# Substitutions in an antibody Fv against a Mesorhizobium DUF2188 protein

The binder covered a surface of the Mesorhizobium DUF2188 domain-containing protein where a helix lay beside several strands and their neighbouring loops. This surface offered aromatic and small aliphatic side chains, scattered charges and exposed backbone.

Target sequence: MGHVRYFISKTGDQWLVRFDGKDYPYSAYTEAVRAAVKAASSVSATGYGAEVLVQGVDGKWRTEWPID

Starting antibody Fv: VH: EVQLVQSGAEVKKPGASVKVSCKASGYTRKINFMHWVRQAPGQGLEWIGGIYLDMGSTKYRRKFQGRVTMTADTSTSTVYMELSSLRSEDTAVYYCTRLSPVGLWLLLTYWGQGTLVTVSS VL: DVQVTQSPSSLSASVGDRVTITCRSSQSLTLSYWKNQLSWYLHKPGKAPQLLIYGASNRLSGVPDRFSGSGSGTDFTLTISSLQPEDFATYYCLQYQSGTLTFGQGTKVEIK

A model of the two together, with the target as the first chain:
């Protein structure tokens, strides 16, 4: 099944949400997560799988949404 | 930029079938949801169904289940909607539309020009 | 299936009027995360539908500031703060749920 992924990482002073080959900057982690989760939820409504991944300080990607 | 070009108008008799095409040109993403929507004279917009091109899977509105078939030819970037057992109430303008990225969202921003299908005796 | 009801079905207005159109979902509103896929479209005869508002309240780039969307719970509104000649059209709300699309029946905005 097709999956759409939103990738959140920190670069300098900004938090970036990567989607569709573009980066969208946010000044706060909570704002980046909120925006990505809102968008991923809308993708789930269209029938595709969706998830939000956050890069930890160790460089590893972990699922932030959905929880389960 | 994506452009959706549909096949020309059709006149059909009751009981016949019609197959409308929708060709996508320009840049396309791997996320390709194509939907079909119609408007009968004096009526509002009505969703018919959609096809998920990367999997070939379809979802149809229950009202059309059994009468509609949506297919795709990925080599030509074309989707088709076939509606069978036509009745006079199927007279409508049929639109194809595509989910496309806008910022972080997937939205129906690209629409075909519409195809008039007239069902008359 | 989810039913979406618009009100009014039609209205007559003059240039400069404030116009408010409502959209109500018939299904349980406890499925709230799908609500942010509520969109508003403008449709004129002979033209394809045009997206105005997505996610209940976000204007698509290029849509004039006079268009605004809001809503929570069962009810969503589209407001045109000062109607212009090009705004005479039929407006539709659209709700997505699990790969299905549900349009409201439309609201025709006519010149008085």

All structures and binding outcomes described here were computed, and none was measured experimentally. The prefixes H: and L: mark the binder's heavy and light chains, and target residues carry no prefix. Numbering runs sequentially along each chain rather than following an antibody scheme. Each round modified the running best, initially the starting design.

## Round 1: L:Tyr96→Thr

Threonine replaced L:Tyr96, which rested against Ala45 and Thr46 at the end of the target helix. Predicted binding moved sharply downward. The variant could not be placed reliably on the target; threonine was probably too short to reach the helix from CDR-L3.

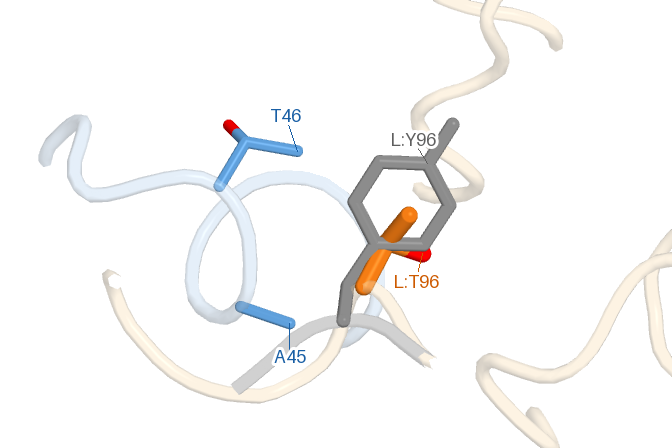
L:Tyr96→Thr is overlaid on the earlier pose near Ala45 and Thr46, with the old side chain gray, the new one orange and target residues blue. Dashes in these pictures mark polar contacts in a single prediction; the text counts only contacts that most of the models share.

## Round 2: H:Asp54→Thr and H:Leu99→Gln

H:Asp54 hydrogen-bonded to Tyr48, and H:Leu99 lay against Thr46. With threonine and glutamine in their places, the binder was predicted to underperform the running best by far. No dependable pose emerged. A lost hydrogen bond or a newly buried amide could have been responsible.

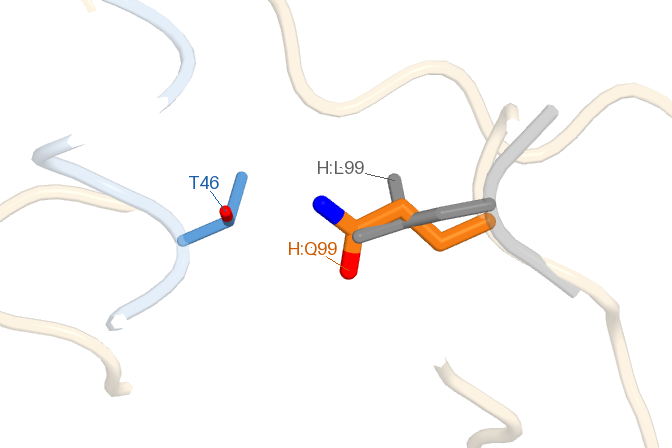
H:Leu99→Gln is overlaid on the earlier pose beside Thr46.

## Round 3: H:Gly103→Trp and L:Gln37→Thr

The backbone of H:Gly103 bonded to Tyr24, while L:Gln37 contacted Ser42 and Ala45. The variant carrying tryptophan and threonine was expected to bind far more weakly than the running best. Its placement was uncertain. Tryptophan may have crowded CDR-H3, or threonine may have fallen short of the helix.

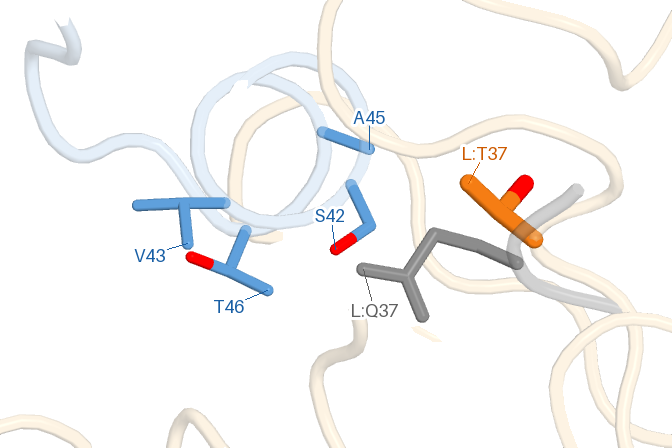
L:Gln37→Thr is overlaid on the earlier pose near Ser42, Val43, Ala45 and Thr46.

## Round 4: L:Asn36→Thr

Threonine replaced L:Asn36, a CDR-L1 residue hydrogen-bonded to the backbone of Lys38. In the model, this looked like a much worse binder than the running best. Its contacts were unresolved, but a short, branched side chain probably could not reproduce the amide's bonding geometry.

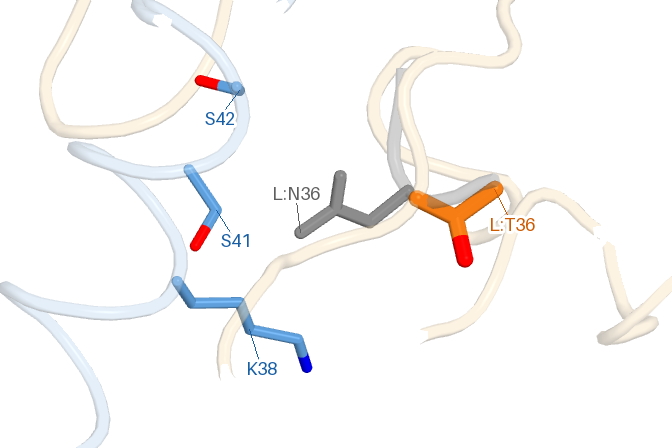
L:Asn36→Thr is overlaid on the earlier pose near Lys38, Ser41 and Ser42.

## Round 5: H:Leu104→Met and L:Gly99→Asp

H:Leu104 nestled among Tyr6, Val17, Phe19, Tyr24 and Ala35, its backbone bonded to Tyr6. L:Gly99 shared a backbone hydrogen bond with Ala45. With methionine and aspartate, computed affinity decreased greatly, and no reliable complex remained. Methionine may have fitted the hydrophobic pocket poorly, or aspartate may have disturbed the backbone pairing.

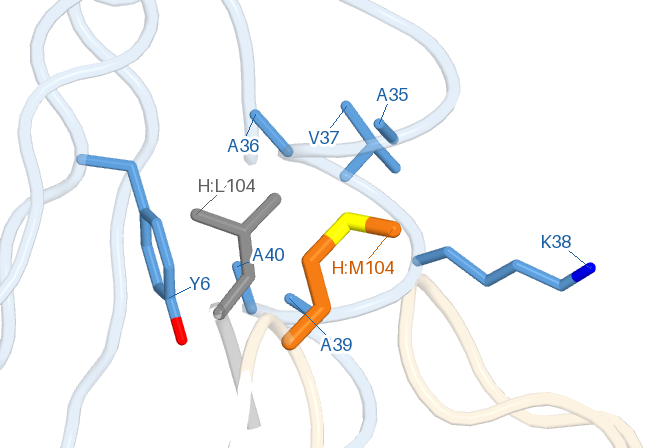
H:Leu104→Met is overlaid on the earlier pose near Tyr6 and the stretch from Ala35 to Ala40.

## Round 6: H:Arg29→Ser and L:Leu31→Asp

H:Arg29 formed a salt bridge with Asp20, whereas L:Leu31 had no consistent partner. The variant with serine and aspartate gained greatly in predicted affinity and became the running best.

H:Ser29 hydrogen-bonded to Asp20, and L:Trp34 now met Lys38, although L:Asp31 still lacked a steady contact. A compact hydroxyl may have served Asp20 better than a flexible arginine, or negative charge in CDR-L1 may have complemented Lys38. The two effects were not separated.

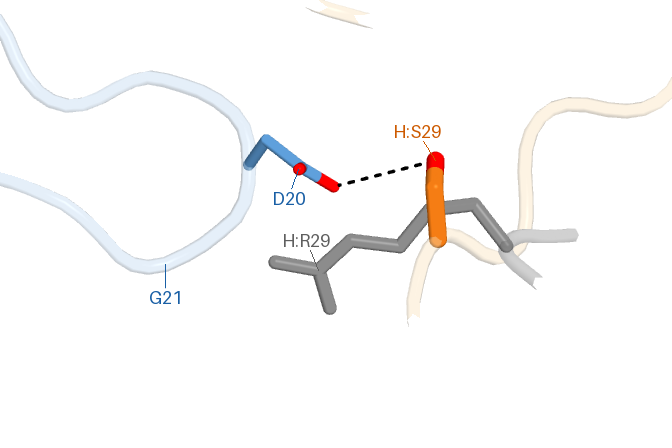
H:Arg29→Ser is shown with Asp20 and Gly21.

## Round 7: L:Ser98→Phe

Phenylalanine replaced L:Ser98, whose backbone bonded to that of Ala45. The predicted direction of binding was downward. L:Phe98 only grazed Ala45, and L:Tyr96 lost its packing there, suggesting that the bulky ring had displaced CDR-L3.

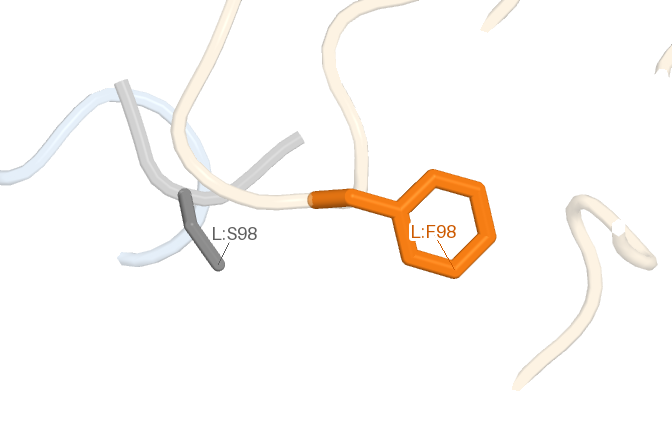
L:Ser98→Phe is shown with the old binder overlaid on the new pose and no target residue near enough to draw.

## Round 8: L:Lys35→Asn

L:Lys35 only brushed Ser41. With asparagine in place, the binder outperformed the running best in the predictions, and the substitution was carried forward.

L:Asn35 lay against Lys38 and hydrogen-bonded to both its backbone and its side chain. L:Tyr33 gained bonds to Lys38 and Trp65 and packing against Ser41, while L:Trp34 lost its packing with Lys38 and L:Tyr96 with Ala45. Exchanging a positive charge for a neutral amide probably let CDR-L1 settle beside the target's lysine.

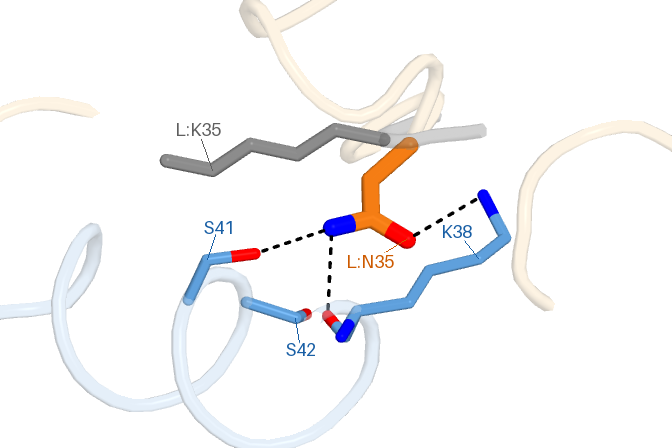
L:Lys35→Asn is shown near Lys38, Ser41 and Ser42, with the old binder overlaid on the new pose.

## Round 9: H:Met55→Asp, L:Gly99→Ser and L:Leu101→Tyr

H:Met55 rested on Met1, L:Gly99 by now only skimmed Ala45, Thr46 and Gly47, and L:Leu101 made no steady contact. The triple variant was expected to bind more strongly than the running best, and replaced it.

H:Asp55 scarcely reached Met1, but L:Ser99 restored the backbone bond to Ala45 and L:Tyr101 covered Thr46. L:Tyr33 gained packing against Lys38 and L:Gln37 a bond to the Ser42 backbone, while L:Trp34 lost a bond to Lys38. Closer enclosure of the helix end was a plausible cause, though no substitution was tested alone.

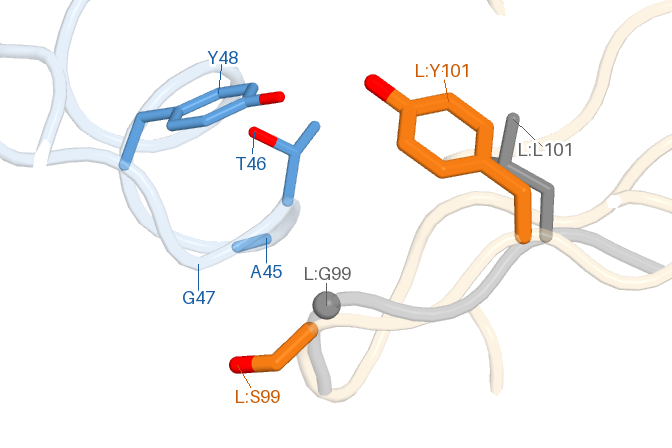
L:Gly99→Ser and L:Leu101→Tyr are shown with Ala45, Thr46, Gly47 and Tyr48.

## Round 10: H:Tyr52→Arg

Arginine replaced H:Tyr52, which lay against Gly2. The modelled variant looked like neither a better nor a worse binder than the running best and was not kept. H:Arg52 bonded to the Gly2 backbone and contacted Gly2 and Tyr48, but H:Lys30 and H:Ile31 lost contacts with Asp20, and H:Ile31 with Val4. Gains and losses apparently cancelled.

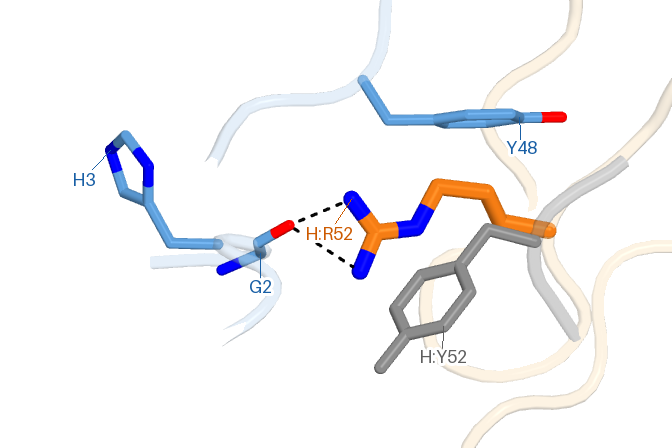
H:Tyr52→Arg is shown with Gly2, His3 and Tyr48.

## Round 11: H:Ser29→Arg, H:His35→Tyr and H:Tyr52→Asn

H:Ser29 bonded to Asp20, H:His35 bonded to and lay against Tyr48, and H:Tyr52 covered Gly2. The triple variant's predicted affinity decreased.

H:Arg29 recovered its salt bridge, but H:Tyr35 met Tyr48 without a hydrogen bond and H:Asn52 hardly reached Gly2. H:Lys30 and H:Ile31 lost the same contacts as in round 10. The salt bridge seemed unable to offset these losses.

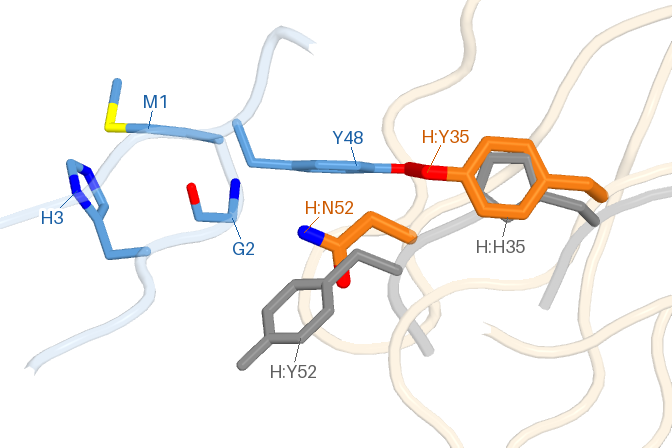
H:Tyr52→Asn and H:His35→Tyr are shown with Met1, Gly2, His3 and Tyr48.

## Round 12: H:Trp105→Glu and H:Leu106→Asn

H:Trp105 stretched along Lys38, Ala39 and Ser42, and H:Leu106 sat against Phe19 and Val43. With glutamate and asparagine, the binder lost heavily in computed affinity. No trustworthy pose resulted. Polar groups probably paid to shed water here without replacing the hydrophobic packing.

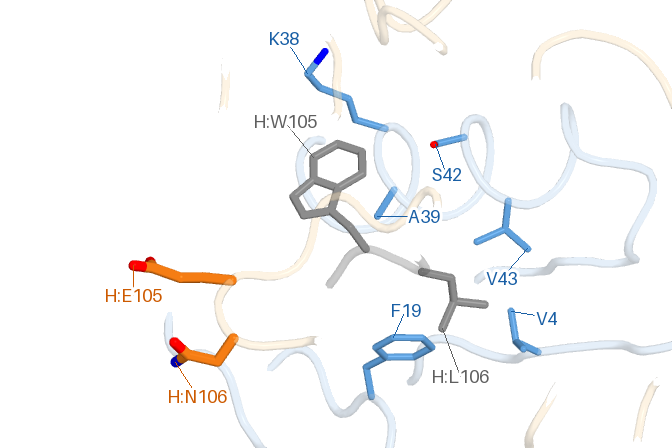
H:Trp105→Glu and H:Leu106→Asn are overlaid on the earlier pose near Val4, Phe19, Lys38, Ala39, Ser42 and Val43.

## Round 13: H:His35→Ile, H:Leu99→Val and H:Gly103→Ile

H:His35 and H:Leu99 both contacted Tyr48, and the H:Gly103 backbone bonded to Tyr24. With branched aliphatic residues at all three positions, predicted binding went steeply downward, leaving the pose uncertain. Isoleucine could not supply histidine's hydrogen bond, and valine shortened the reach toward Tyr48. Bulk at H:103 may also have interfered, consistent with round 3.

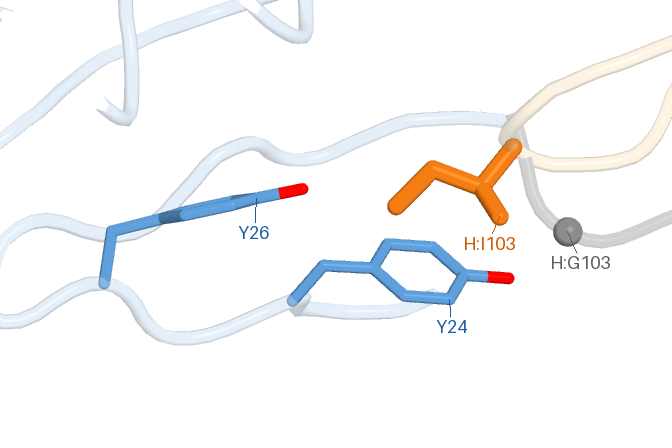
H:Gly103→Ile is overlaid on the earlier pose near Tyr24 and Tyr26.

## Round 14: L:Ser98→Pro

At this stage L:Ser98 only grazed Ala45. With proline in place, the binder was predicted to underperform the running best. L:Pro98 brushed Ala45 and Gly47. In CDR-L1, L:Asp31 lost a bond to Ser41 and L:Gln37 one to the Ser42 backbone, although L:Trp34 and L:Asn35 gained bonds. Like phenylalanine, proline may have altered a loop shape that serine allowed.

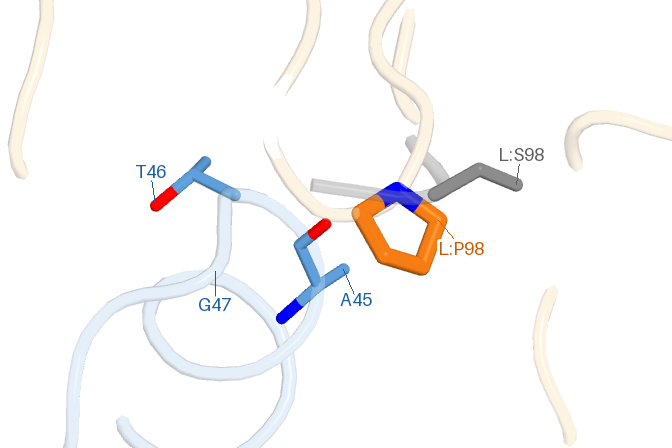
L:Ser98→Pro is shown with Ala45, Thr46 and Gly47.

## Round 15: H:Asp55→Tyr, H:Leu106→Ile and L:Tyr96→Ser

H:Asp55 lightly touched Met1, H:Leu106 met Phe19 and Val43, and L:Tyr96 rested on Thr46. The triple variant was expected to show weaker binding than the running best.

Both new heavy-chain residues kept their predecessors' contacts, but L:Ser96 only skimmed Ala45 and Thr46, and H:Trp105 lost packing with Lys38 and Ala39. Removing the ring at L:96 probably contributed, given round 1.

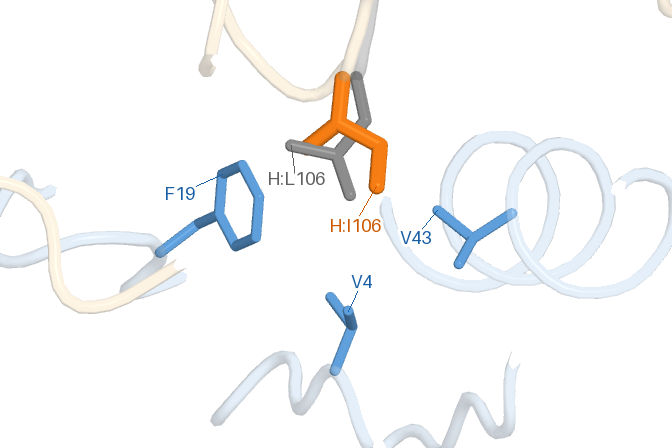
H:Leu106→Ile is shown with Val4, Phe19 and Val43.

## Round 16: H:Ile31→Arg and L:Asn35→Asp

H:Ile31 lay against Val4, Phe19 and Asp20, and L:Asn35 hydrogen-bonded to Lys38. With both positions charged, the modelled variant looked like a far worse binder than the running best.

H:Arg31 sat near the like charge of Arg5, and L:Asp35 scarcely met Lys38. Neighbouring binder residues lost bonds to Asp20 and Lys38. Repulsion was one likely cause; another was that aspartate, despite its complementary charge, could not donate a hydrogen bond to the Lys38 backbone.

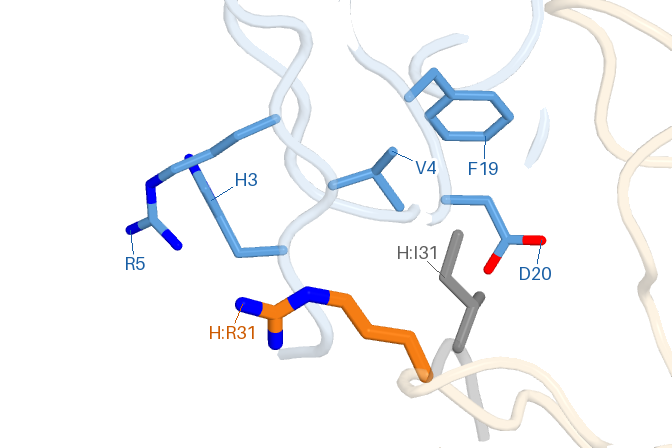
H:Ile31→Arg is shown with His3, Val4, Arg5, Phe19 and Asp20.

## Round 17: H:Leu106→Tyr and L:Ser99→Asn

H:Leu106 contacted Phe19 and Val43, and L:Ser99 paired with the Ala45 backbone. The variant with tyrosine and asparagine lost predicted affinity.

Those contacts persisted, and H:Tyr106 added Val4 while L:Asn99 added Gly47. However, H:Ile31 lost Phe19 and Asp20, and H:Lys30 its bond to Asp20. The larger ring may have competed with CDR-H1 for the same patch.

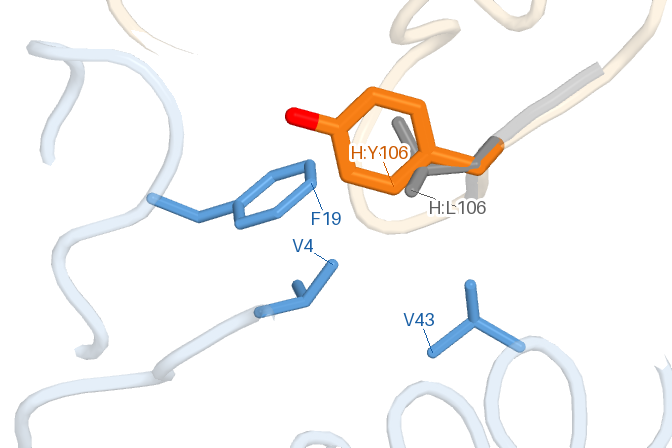
H:Leu106→Tyr is shown with Val4, Phe19 and Val43.

## The resulting design

The best design overall came from round 9 and was predicted to bind far better than the start. It carried H:Arg29→Ser, H:Met55→Asp, L:Leu31→Asp, L:Lys35→Asn, L:Gly99→Ser and L:Leu101→Tyr.

Final sequence: VH: EVQLVQSGAEVKKPGASVKVSCKASGYTSKINFMHWVRQAPGQGLEWIGGIYLDDGSTKYRRKFQGRVTMTADTSTSTVYMELSSLRSEDTAVYYCTRLSPVGLWLLLTYWGQGTLVTVSS VL: DVQVTQSPSSLSASVGDRVTITCRSSQSLTDSYWNNQLSWYLHKPGKAPQLLIYGASNRLSGVPDRFSGSGSGTDFTLTISSLQPEDFATYYCLQYQSSTYTFGQGTKVEIK

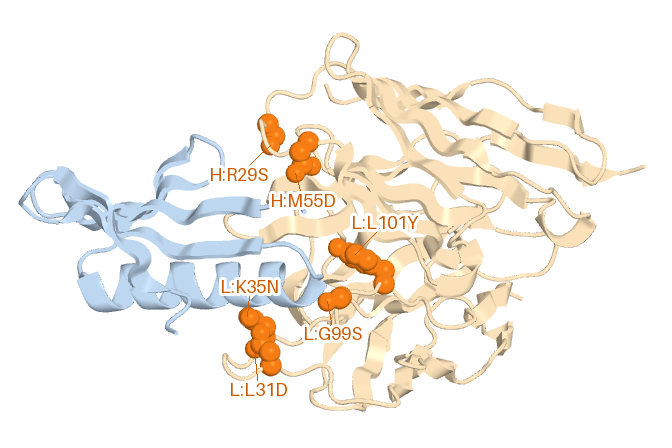
The whole final complex is shown with the target pale blue, the binder pale orange and side chains differing from the start as orange spheres.

## What the predictions favoured

Between the target's helix and strands, the predictions favoured a hydrophobic CDR-H3 built from H:Leu104, H:Trp105 and H:Leu106, with glycine at H:103. Around it, they favoured aliphatic H:Ile31 over Val4 and Phe19, a small hydroxyl at H:29 for Asp20, and H:His35 and H:Leu99 against Tyr48. These preferences were inferred from contacts and combined substitutions.

Single substitutions gave firmer evidence along the helix, favouring neutral amides at L:35 and L:36 for Lys38, tyrosine at L:96 by Thr46, and serine at L:98. In the best design, L:Asp31, L:Tyr33 and L:Gln37 also lined the helix, while L:Ser99 and L:Tyr101 closed around its end.

The predictions argued against polar residues in the hydrophobic centre, bulk at H:103 or L:98, proline at L:98, a small residue at L:96, and positive charge near Arg5 or Lys38. Added contacts, even a salt bridge, brought no predicted benefit when CDR-H1 lost its packing against the target.